# Tuning a helical minibinder against an ABC transporter ATP-binding protein

A phenylalanine juts from a loop on the target, an ABC transporter ATP-binding protein, in a site where hydrophobic patches alternate with charged residues. The binder is an 80-residue helical design. All structures and binding effects here come from a model, so none is an experimental finding.

Target: MPDLLIEGAAVTRRFQQGDMDVYALRPASFQVRSGDRIALLGPSGSGKSTLLHLMADLDRPSTGQLTWPALGPSGALRPKHIGMVFQAPSLIPTLSAVENVEVPLRLVGGVSRPREVAMQMLELLGLTAVADKLPDELSGGQAQRVALARAVVLKPRLVLADEPTGQLDQPTARQTIETLLNSIDGSDAALVIATHDPMVAERMKVTWLMDHGTLRAPQIGCANDQAVA

Starting binder: MSKEEQRILRTVADYVYQRLKEILEFADEEYREEIEERIEEFEYFADNDIGDFDEEEIEILKEYLLLFLDIVPFIAERRR

Predicted starting complex, target first:
């Protein structure tokens, strides 16, 4: 059985807006296992980012139970076990591309030769030529691929990407998705991509649908389709 | 700790500190008190030379930076 990386049981997220509660995520139950390739597909405002941020341990559920059985406890997940990619690259502007990729290596500790490790990741992603450039010297696609390198440099078992191509033209978006898939190919890492673009969703094995805060995913008893893939 | 590592840690700490101060003005009530507490904790690290910190202080700083590196962009997006 592939390891269980995330398990949610009737997870909700609500926000109080004035006198009313707004449910950004209505009760959702789901599992993510090693090797999964999941597209979280839905329009803007459907709750995709809310769900993804809960999976990333960036936010807490309002009700329900959310755990990371094979990864560890809340508070000890990112960046070592979970790599997070946002729609904006969010690179530190005064660090070069390679220095941005070094940050997680230096913060986690115990990594010898973090510059060499960061350069190897940049080389894998075709970014060696821009390693010494600052973020404002990078194209949008280059900056996003540097952010991908940073997110995966520790070889996390789970990669969560929130609209990672939403600001890119189609050819650059295709290249970025290919880069992301290649960065985890041959590993047991799982990938969940939140997107509104069906063309991005087609690159995944399984599609979960989000609509007005409701998650429509395969039932737990249907997990065999994911395991066969 | 090498001078290059000190410079990178200084840069990341200053970045997180300044970003927390910038987003506090727009933070939802839900996050405001936590952001204020973190700013107070980072002031110690912002006001002092990292070269003077002992190993325990460096590890505490690294743990804080690991927690907040992704939280800063997350909170900034929610102000929309």
């Amino acid at each position: 059985m592939p390891d269980l990386l995330i398990e949610g049981a009737a997870v909700t997220r609500r926000f109080q807006q004035g006198d009313m509660d707004v449910y950004a995520l209505r009760p959702a139950s789901f599992q993510v296992r090693s090797g999964d390739r999941i597209a979280l597909l839905g329009p803007s405002g459907s709750g995709k980012s809310t769900l993804l941020h809960l999976m990333a341990d960036l936010d807490r559920p309002s009700t329900g139970q959310l755990t990371w059985p094979a990864l560890g406890p809340s508070g000890a997940l990112r960046p070592k076990h979970i790599g997070m990619v946002f729609q904006a690259p969010s690179l530190i502007p005064t660090l070069s591309a390679v220095e941005n990729v070094e940050v997680p290596l230096r913060l986690v500790g115990g990594v010898s030769r973090p510059r060499e490790v960061a350069m190897q990741m940049l080389e894998l992603l075709g970014l060696t030529a821009v390693a010494d450039k600052l973020p404002d010297e990078l194209s949008g696609g280059q900056a996003q691929r540097v952010a991908l390198a940073r997110a995966v440099v520790l070889k996390p078992r789970l990669v969560l990407a929130d609209e990672p191509t939403g600001q890119l033209d189609q050819p650059t978006a295709r290249q970025t998705i290919e880069t992301l898939l290649n960065s985890i190919d041959g590993s047991d890492a799982a990938l969940v991509i939140a997107t509104h673009d069906p063309m991005v969703a087609e690159r995944m094995k399984v599609t979960w649908l989000m609509d007005h805060g409701t998650l429509r995913a395969p039932q737990i008893g249907c997990a065999n389709d994911q395991a066969v893939a | 700790m090498s001078k290059e590592e000190q410079r990178i840690l200084r840069t990341v700490a200053d970045y997180v500190y300044q970003r927390l101060k910038e987003i506090l003005e727009f933070a939802d009530e839900e996050y405001r008190e936590e952001i204020e507490e973190r700013i107070e904790e980072f002031e110690y690290f912002a006001d002092n030379d990292i070269g003077d910190f002992d190993e325990e202080e460096i590890e505490i700083l690294k743990e804080y930076l690991l927690l907040f590196l992704d939280i800063v962009p997350f909170i900034a997006e929610r102000r929309r």

Binder helix 1 lies along the target's I92, P93 and L95, while helix 3 runs from the target's L107 past that phenylalanine, F86. Each candidate makes its swaps on the running best, initially the starting binder.

## I8F and K62G

Combining I8F with K62G gives a poorer predicted binder. Binder F8 keeps the isoleucine's contacts with the target's L95 and R106 and adds V103. Glycine at 62, however, loses the hydrogen bond to the target's R106 backbone and only grazes its L107. Helix 1's salt bridges also go, so either a bulkier residue 8 or the missing lysine could be responsible.

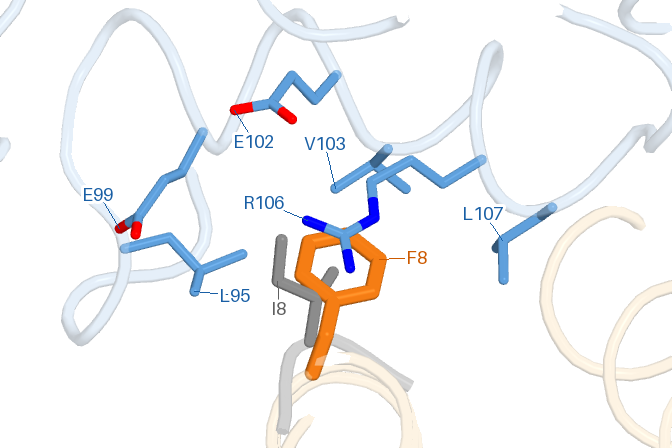
I8F near target L95, V103 and R106, with the old side chain gray, the new one orange and target residues blue. These views use one predicted model apiece and draw its polar contacts as dashes; a bond that most other predictions lack is treated as absent in the text.

## D70Q and F74N

The candidate with D70Q and F74N is a poorer predicted binder. Neutral Q70 still touches the target's R78 but gives up the aspartate's salt bridge. Binder F74 spans the target's H53, L58, D59 and F86, whereas the small, polar asparagine reaches only F86. Both losses plausibly matter.

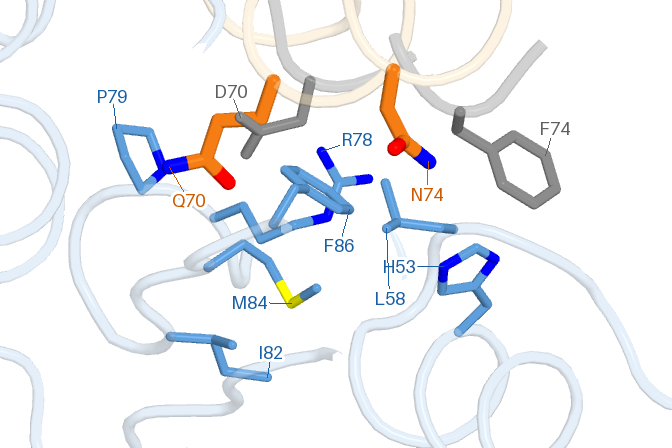
D70Q and F74N with target H53, L58, R78 and F86.

## I8E and L65H

I8E with L65H makes a far poorer predicted binder, which the model cannot place reliably. Binder I8 normally rests on the target's L95 and R106, and binder L65 on its L107. Charged or polar groups probably suit these greasy contacts badly.

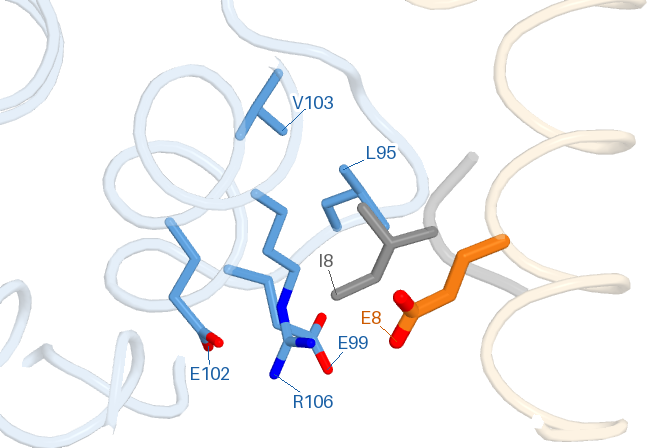
I8E among target L95, E99, E102 and R106.

## F74L and R78F

With F74L and R78F, predicted binding is about unchanged, and neither swap is kept. Binder L74 still covers the target's H53 and L58, suggesting that a smaller hydrophobe can serve. Binder F78 drops the arginine's contacts with the target's F15 and D59, but also its proximity to the like-charged R13. New contacts from helix 2 to the target's R13 and R60 may compensate.

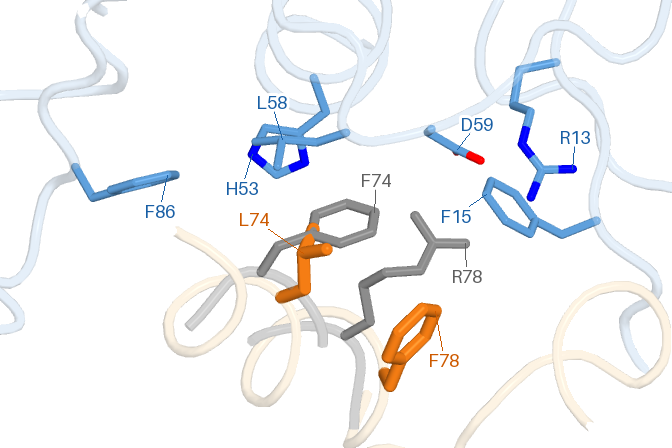
F74L and R78F with target R13, F15, H53, L58 and D59.

## L66A and E77S

L66A and E77S yield a better predicted binder, which becomes the running best. Alanine at 66 gives up the target's P79 and V108 but keeps L107, and the backbone of neighbouring binder L67 now hydrogen-bonds to the target's R78. Serine at 77 leaves the target's F86 and removes a negative charge near its D162. Closer seating of helix 3, less repulsion, or both could explain the gain.

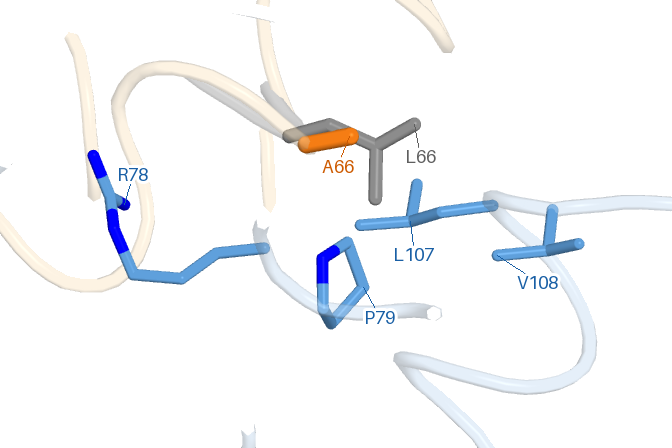
L66A beside target R78, P79, L107 and V108.

## R7N and L65E

A far poorer predicted binder results from R7N and L65E. Binder N7 loses the salt bridge to the target's E99, while E65 leaves the target's L107 and merely brushes P79. Both candidates with a polar residue 65 fare badly, which points toward the leucine, though each carries another swap.

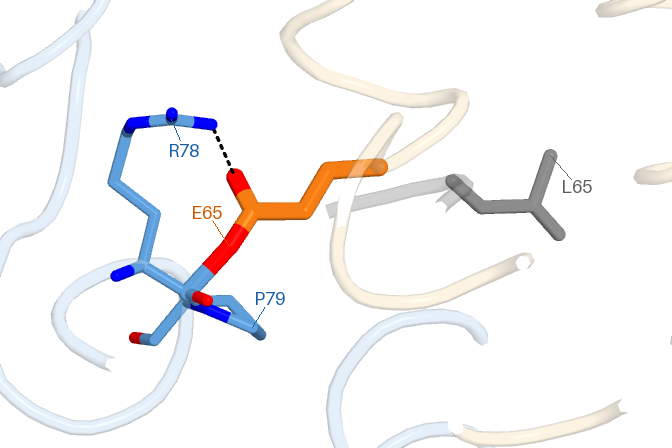
L65E near target R78 and P79, with the old binder laid onto the new pose.

## T11Y and Y15K

Introducing T11Y and Y15K produces a far poorer predicted binder, with no dependable docking arrangement. In the running best, T11 sits on the target's L95, and Y15 covers its I92 and P93. Tyrosine may be too large at 11, and lysine is probably a weak substitute for a ring on that nonpolar surface.

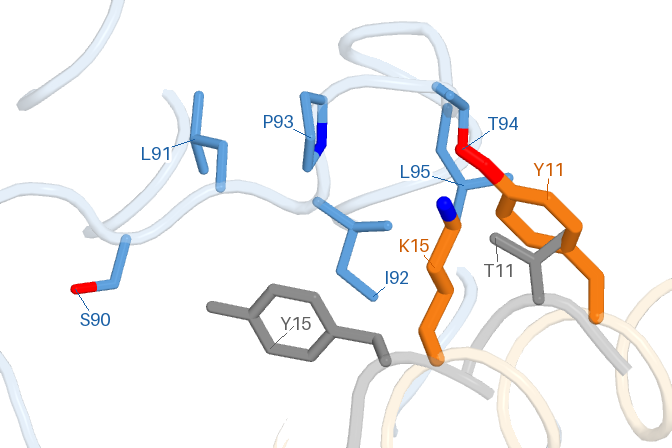
T11Y and Y15K with target I92, P93 and L95.

## R78K and R80N

R78K and R80N leave predicted binding much as it is, and are set aside. Binder residue 78 trades packing on the target's F15 for a glancing contact with H53, and residue 80 loses a faint touch on the target's Q87. The binder's tail seems to contribute little.

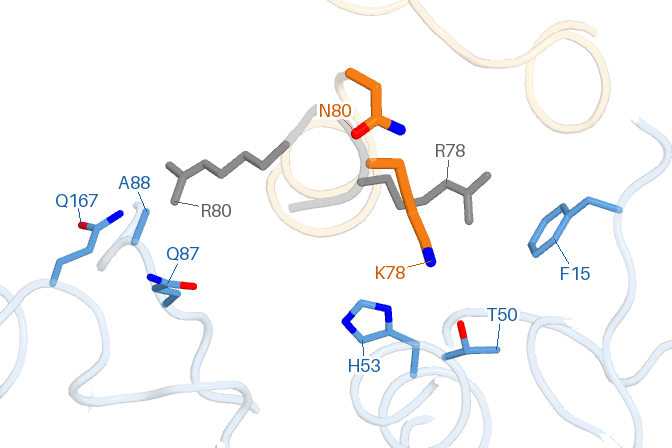
R78K and R80N near target F15, H53 and Q87.

## E4D and Y31W

The E4D and Y31W candidate is neither a better nor a poorer predicted binder, and is not kept. The shorter D4 retains the salt bridge to the target's R115. Binder W31 loses the tyrosine's hydrogen bonds to the target's R13 and D59 but lies against D59, so packing may stand in for them.

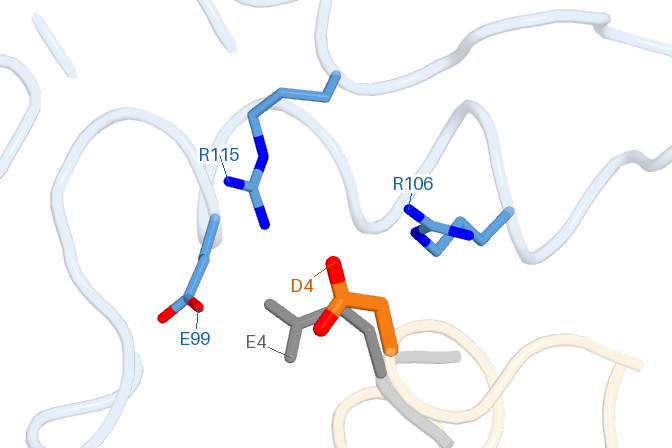
E4D with target E99, R106 and R115.

## E4Q and R7Y

Swapping in E4Q and R7Y gives a comparable predicted binder, and the running best stands. The salt bridges to the target's R115 and E99 vanish. Instead, binder Q4 hydrogen-bonds to the target's E99, while Y7 bonds to its T94 backbone and leans on L95. These charge pairs appear replaceable when other contacts take over.

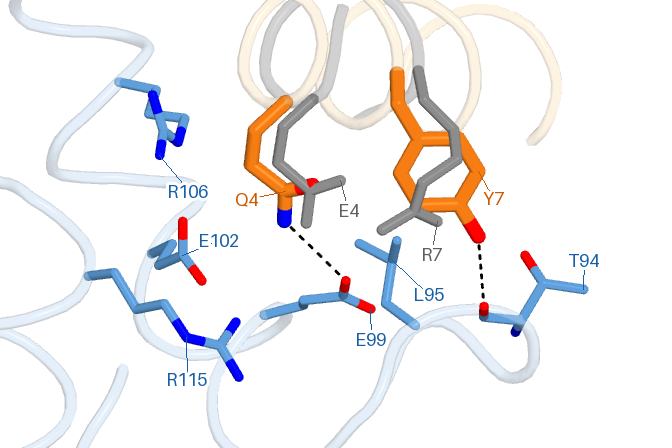
E4Q and R7Y with target T94, L95, E99 and R115.

## A66W and D70W

Together, A66W and D70W make a poorer predicted binder. The rings touch plenty: W66 meets the target's R78, P79, K80 and V108, and W70 reaches its R150. Yet the target's R78 loses both its salt bridge with binder residue 70 and its hydrogen bond with the binder's L67 backbone. The added bulk may prop helix 3 away from the surface.

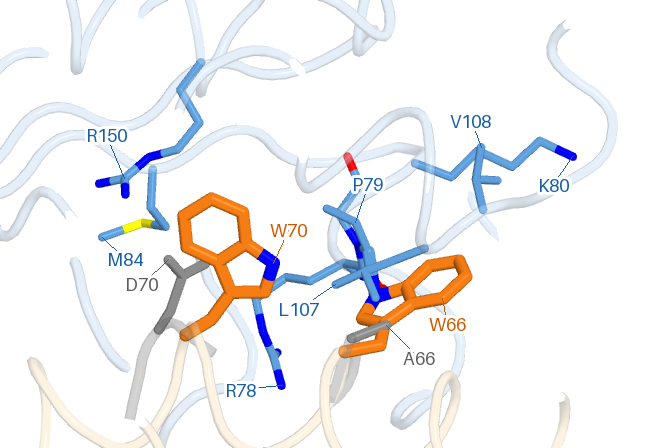
A66W and D70W with target R78, P79, K80, V108 and R150.

## E5W and P73F

Predicted binding holds level with E5W and P73F, which are not carried forward. Binder W5 rests on the target's R106, as the glutamate does. F73 keeps the proline's contacts with the target's F86 and S90 and adds I92 and R150. Lost packing on the target's L58 and L107 may offset those gains.

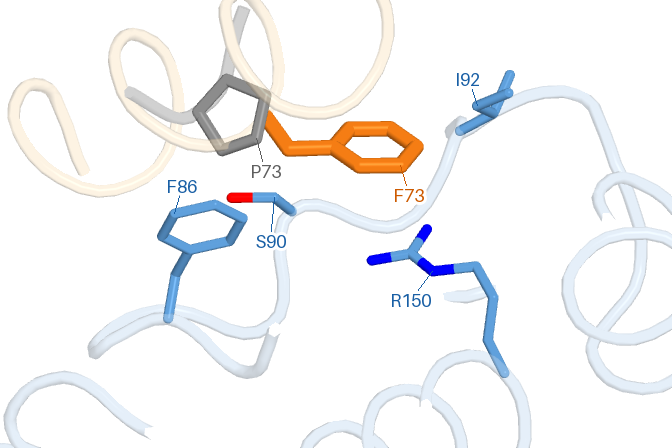
P73F with target F86, S90, I92 and R150.

## V12T and E34D

V12T with E34D is a better predicted binder and takes over as the running best. Binder T12 stays on the target's I92 but lets go of V103, and residue 34 has no lasting target contact before or after. Elsewhere, binder I8, Y31 and I71 gain packing on the target's E99, D59 and L58, respectively. A subtle reseating is possible, but the swaps' own contacts do not explain the improvement.

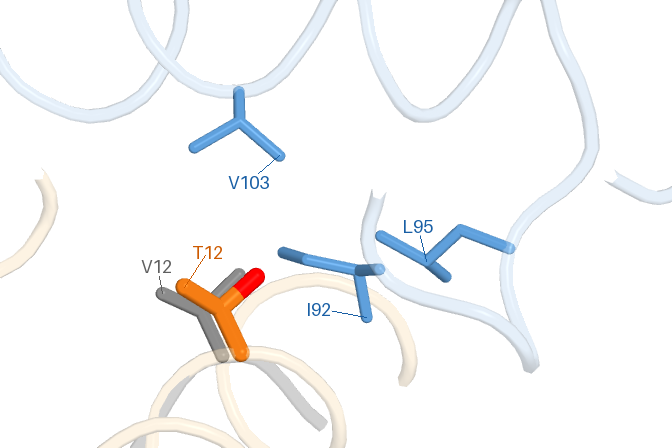
V12T beside target I92, L95 and V103.

## I71F and A76E

The pair I71F and A76E gives a better predicted binder, and both join the running best. Binder F71 touches the target's L58 less than the isoleucine does, and E76 just skims the target's S90, where alanine has no steady contact. The interface offers no clear reason for the gain.

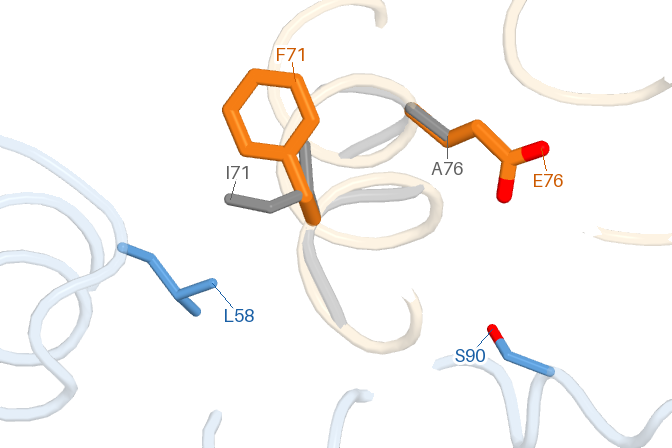
I71F and A76E near target L58 and S90.

## Y31M and A66V

With Y31M and A66V, the candidate is a poorer predicted binder. Binder M31 loses the hydrogen bonds to the target's R13 and D59 and, unlike tryptophan, offers no packing in return. V66 presses more firmly on the target's P79 and L107, but the binder's L67 backbone again loses its bond to the target's R78. Leucine, tryptophan and valine at 66 all go without that bond, suggesting that it needs a small neighbour.

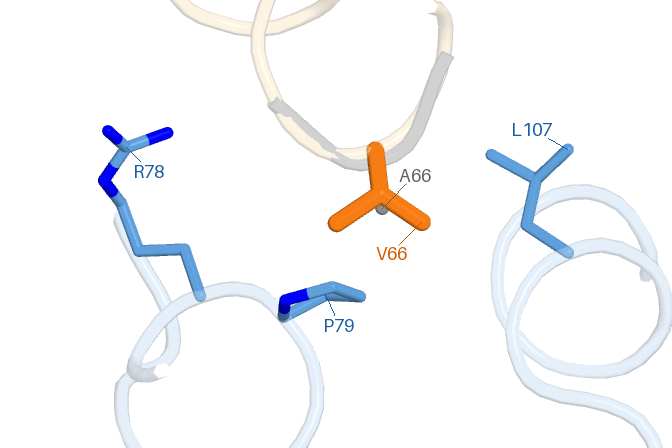
A66V beside target R78, P79 and L107.

## E5A and E43D

E5A and E43D make no appreciable difference to predicted binding and are dropped. Binder A5 still touches the target's R106 without the glutamate's salt bridge, which therefore looks dispensable. Binder residue 43 stays clear of the interface either way.

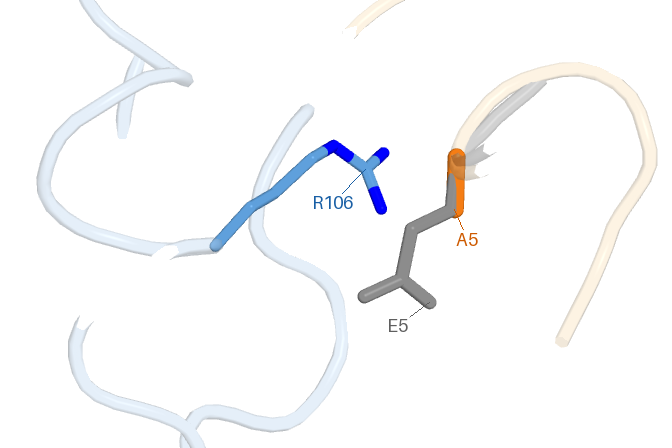
E5A beside target R106.

## What this target wants

The overall best carries V12T, E34D, L66A, I71F, A76E and E77S. It is a far better predicted binder than the start, with a confidently modelled interface.

Final binder: MSKEEQRILRTTADYVYQRLKEILEFADEEYREDIEERIEEFEYFADNDIGDFDEEEIEILKEYLALFLDFVPFIESRRR

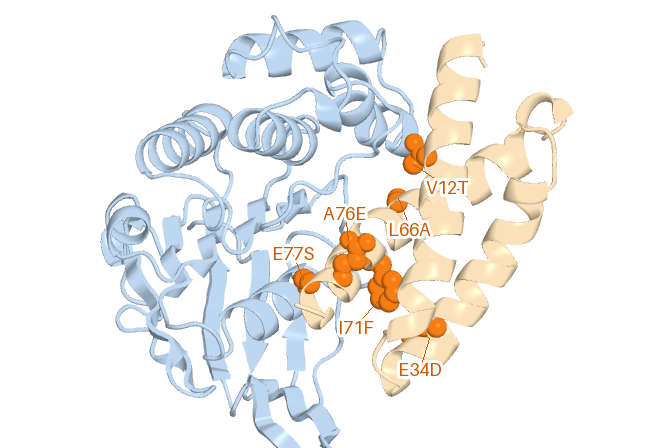
The final complex, with the target pale blue, the binder pale orange and side chains that differ from the start as orange spheres.

Because the swaps come in pairs, preferences at single positions are inferences. On binder helix 1, the predictions favor a compact hydrophobe at 8, small side chains at 11 and 12, and an aromatic ring at 15, together covering the target's I92, P93 and L95. On helix 2, they favor an aromatic at 31 against the target's D59.

On helix 3, they favor lysine at 62 and leucine at 65 against the target's R106 and L107, with alanine at 66 leaving room for a backbone bond to the target's R78. Aspartate suits binder position 70, although its salt bridge is absent from the final model, and 74 wants a hydrophobe over the target's H53 and L58. Serine at 77 avoids a like charge near the target's D162. The binder's charges at 4, 5, 7 and 78 look negotiable.

The predictions argue against polar or charged replacements at binder positions 8 and 65, lysine at 15, asparagine at 74, and extra bulk at 11, 66 and 70. More contact alone does not make a better predicted binder.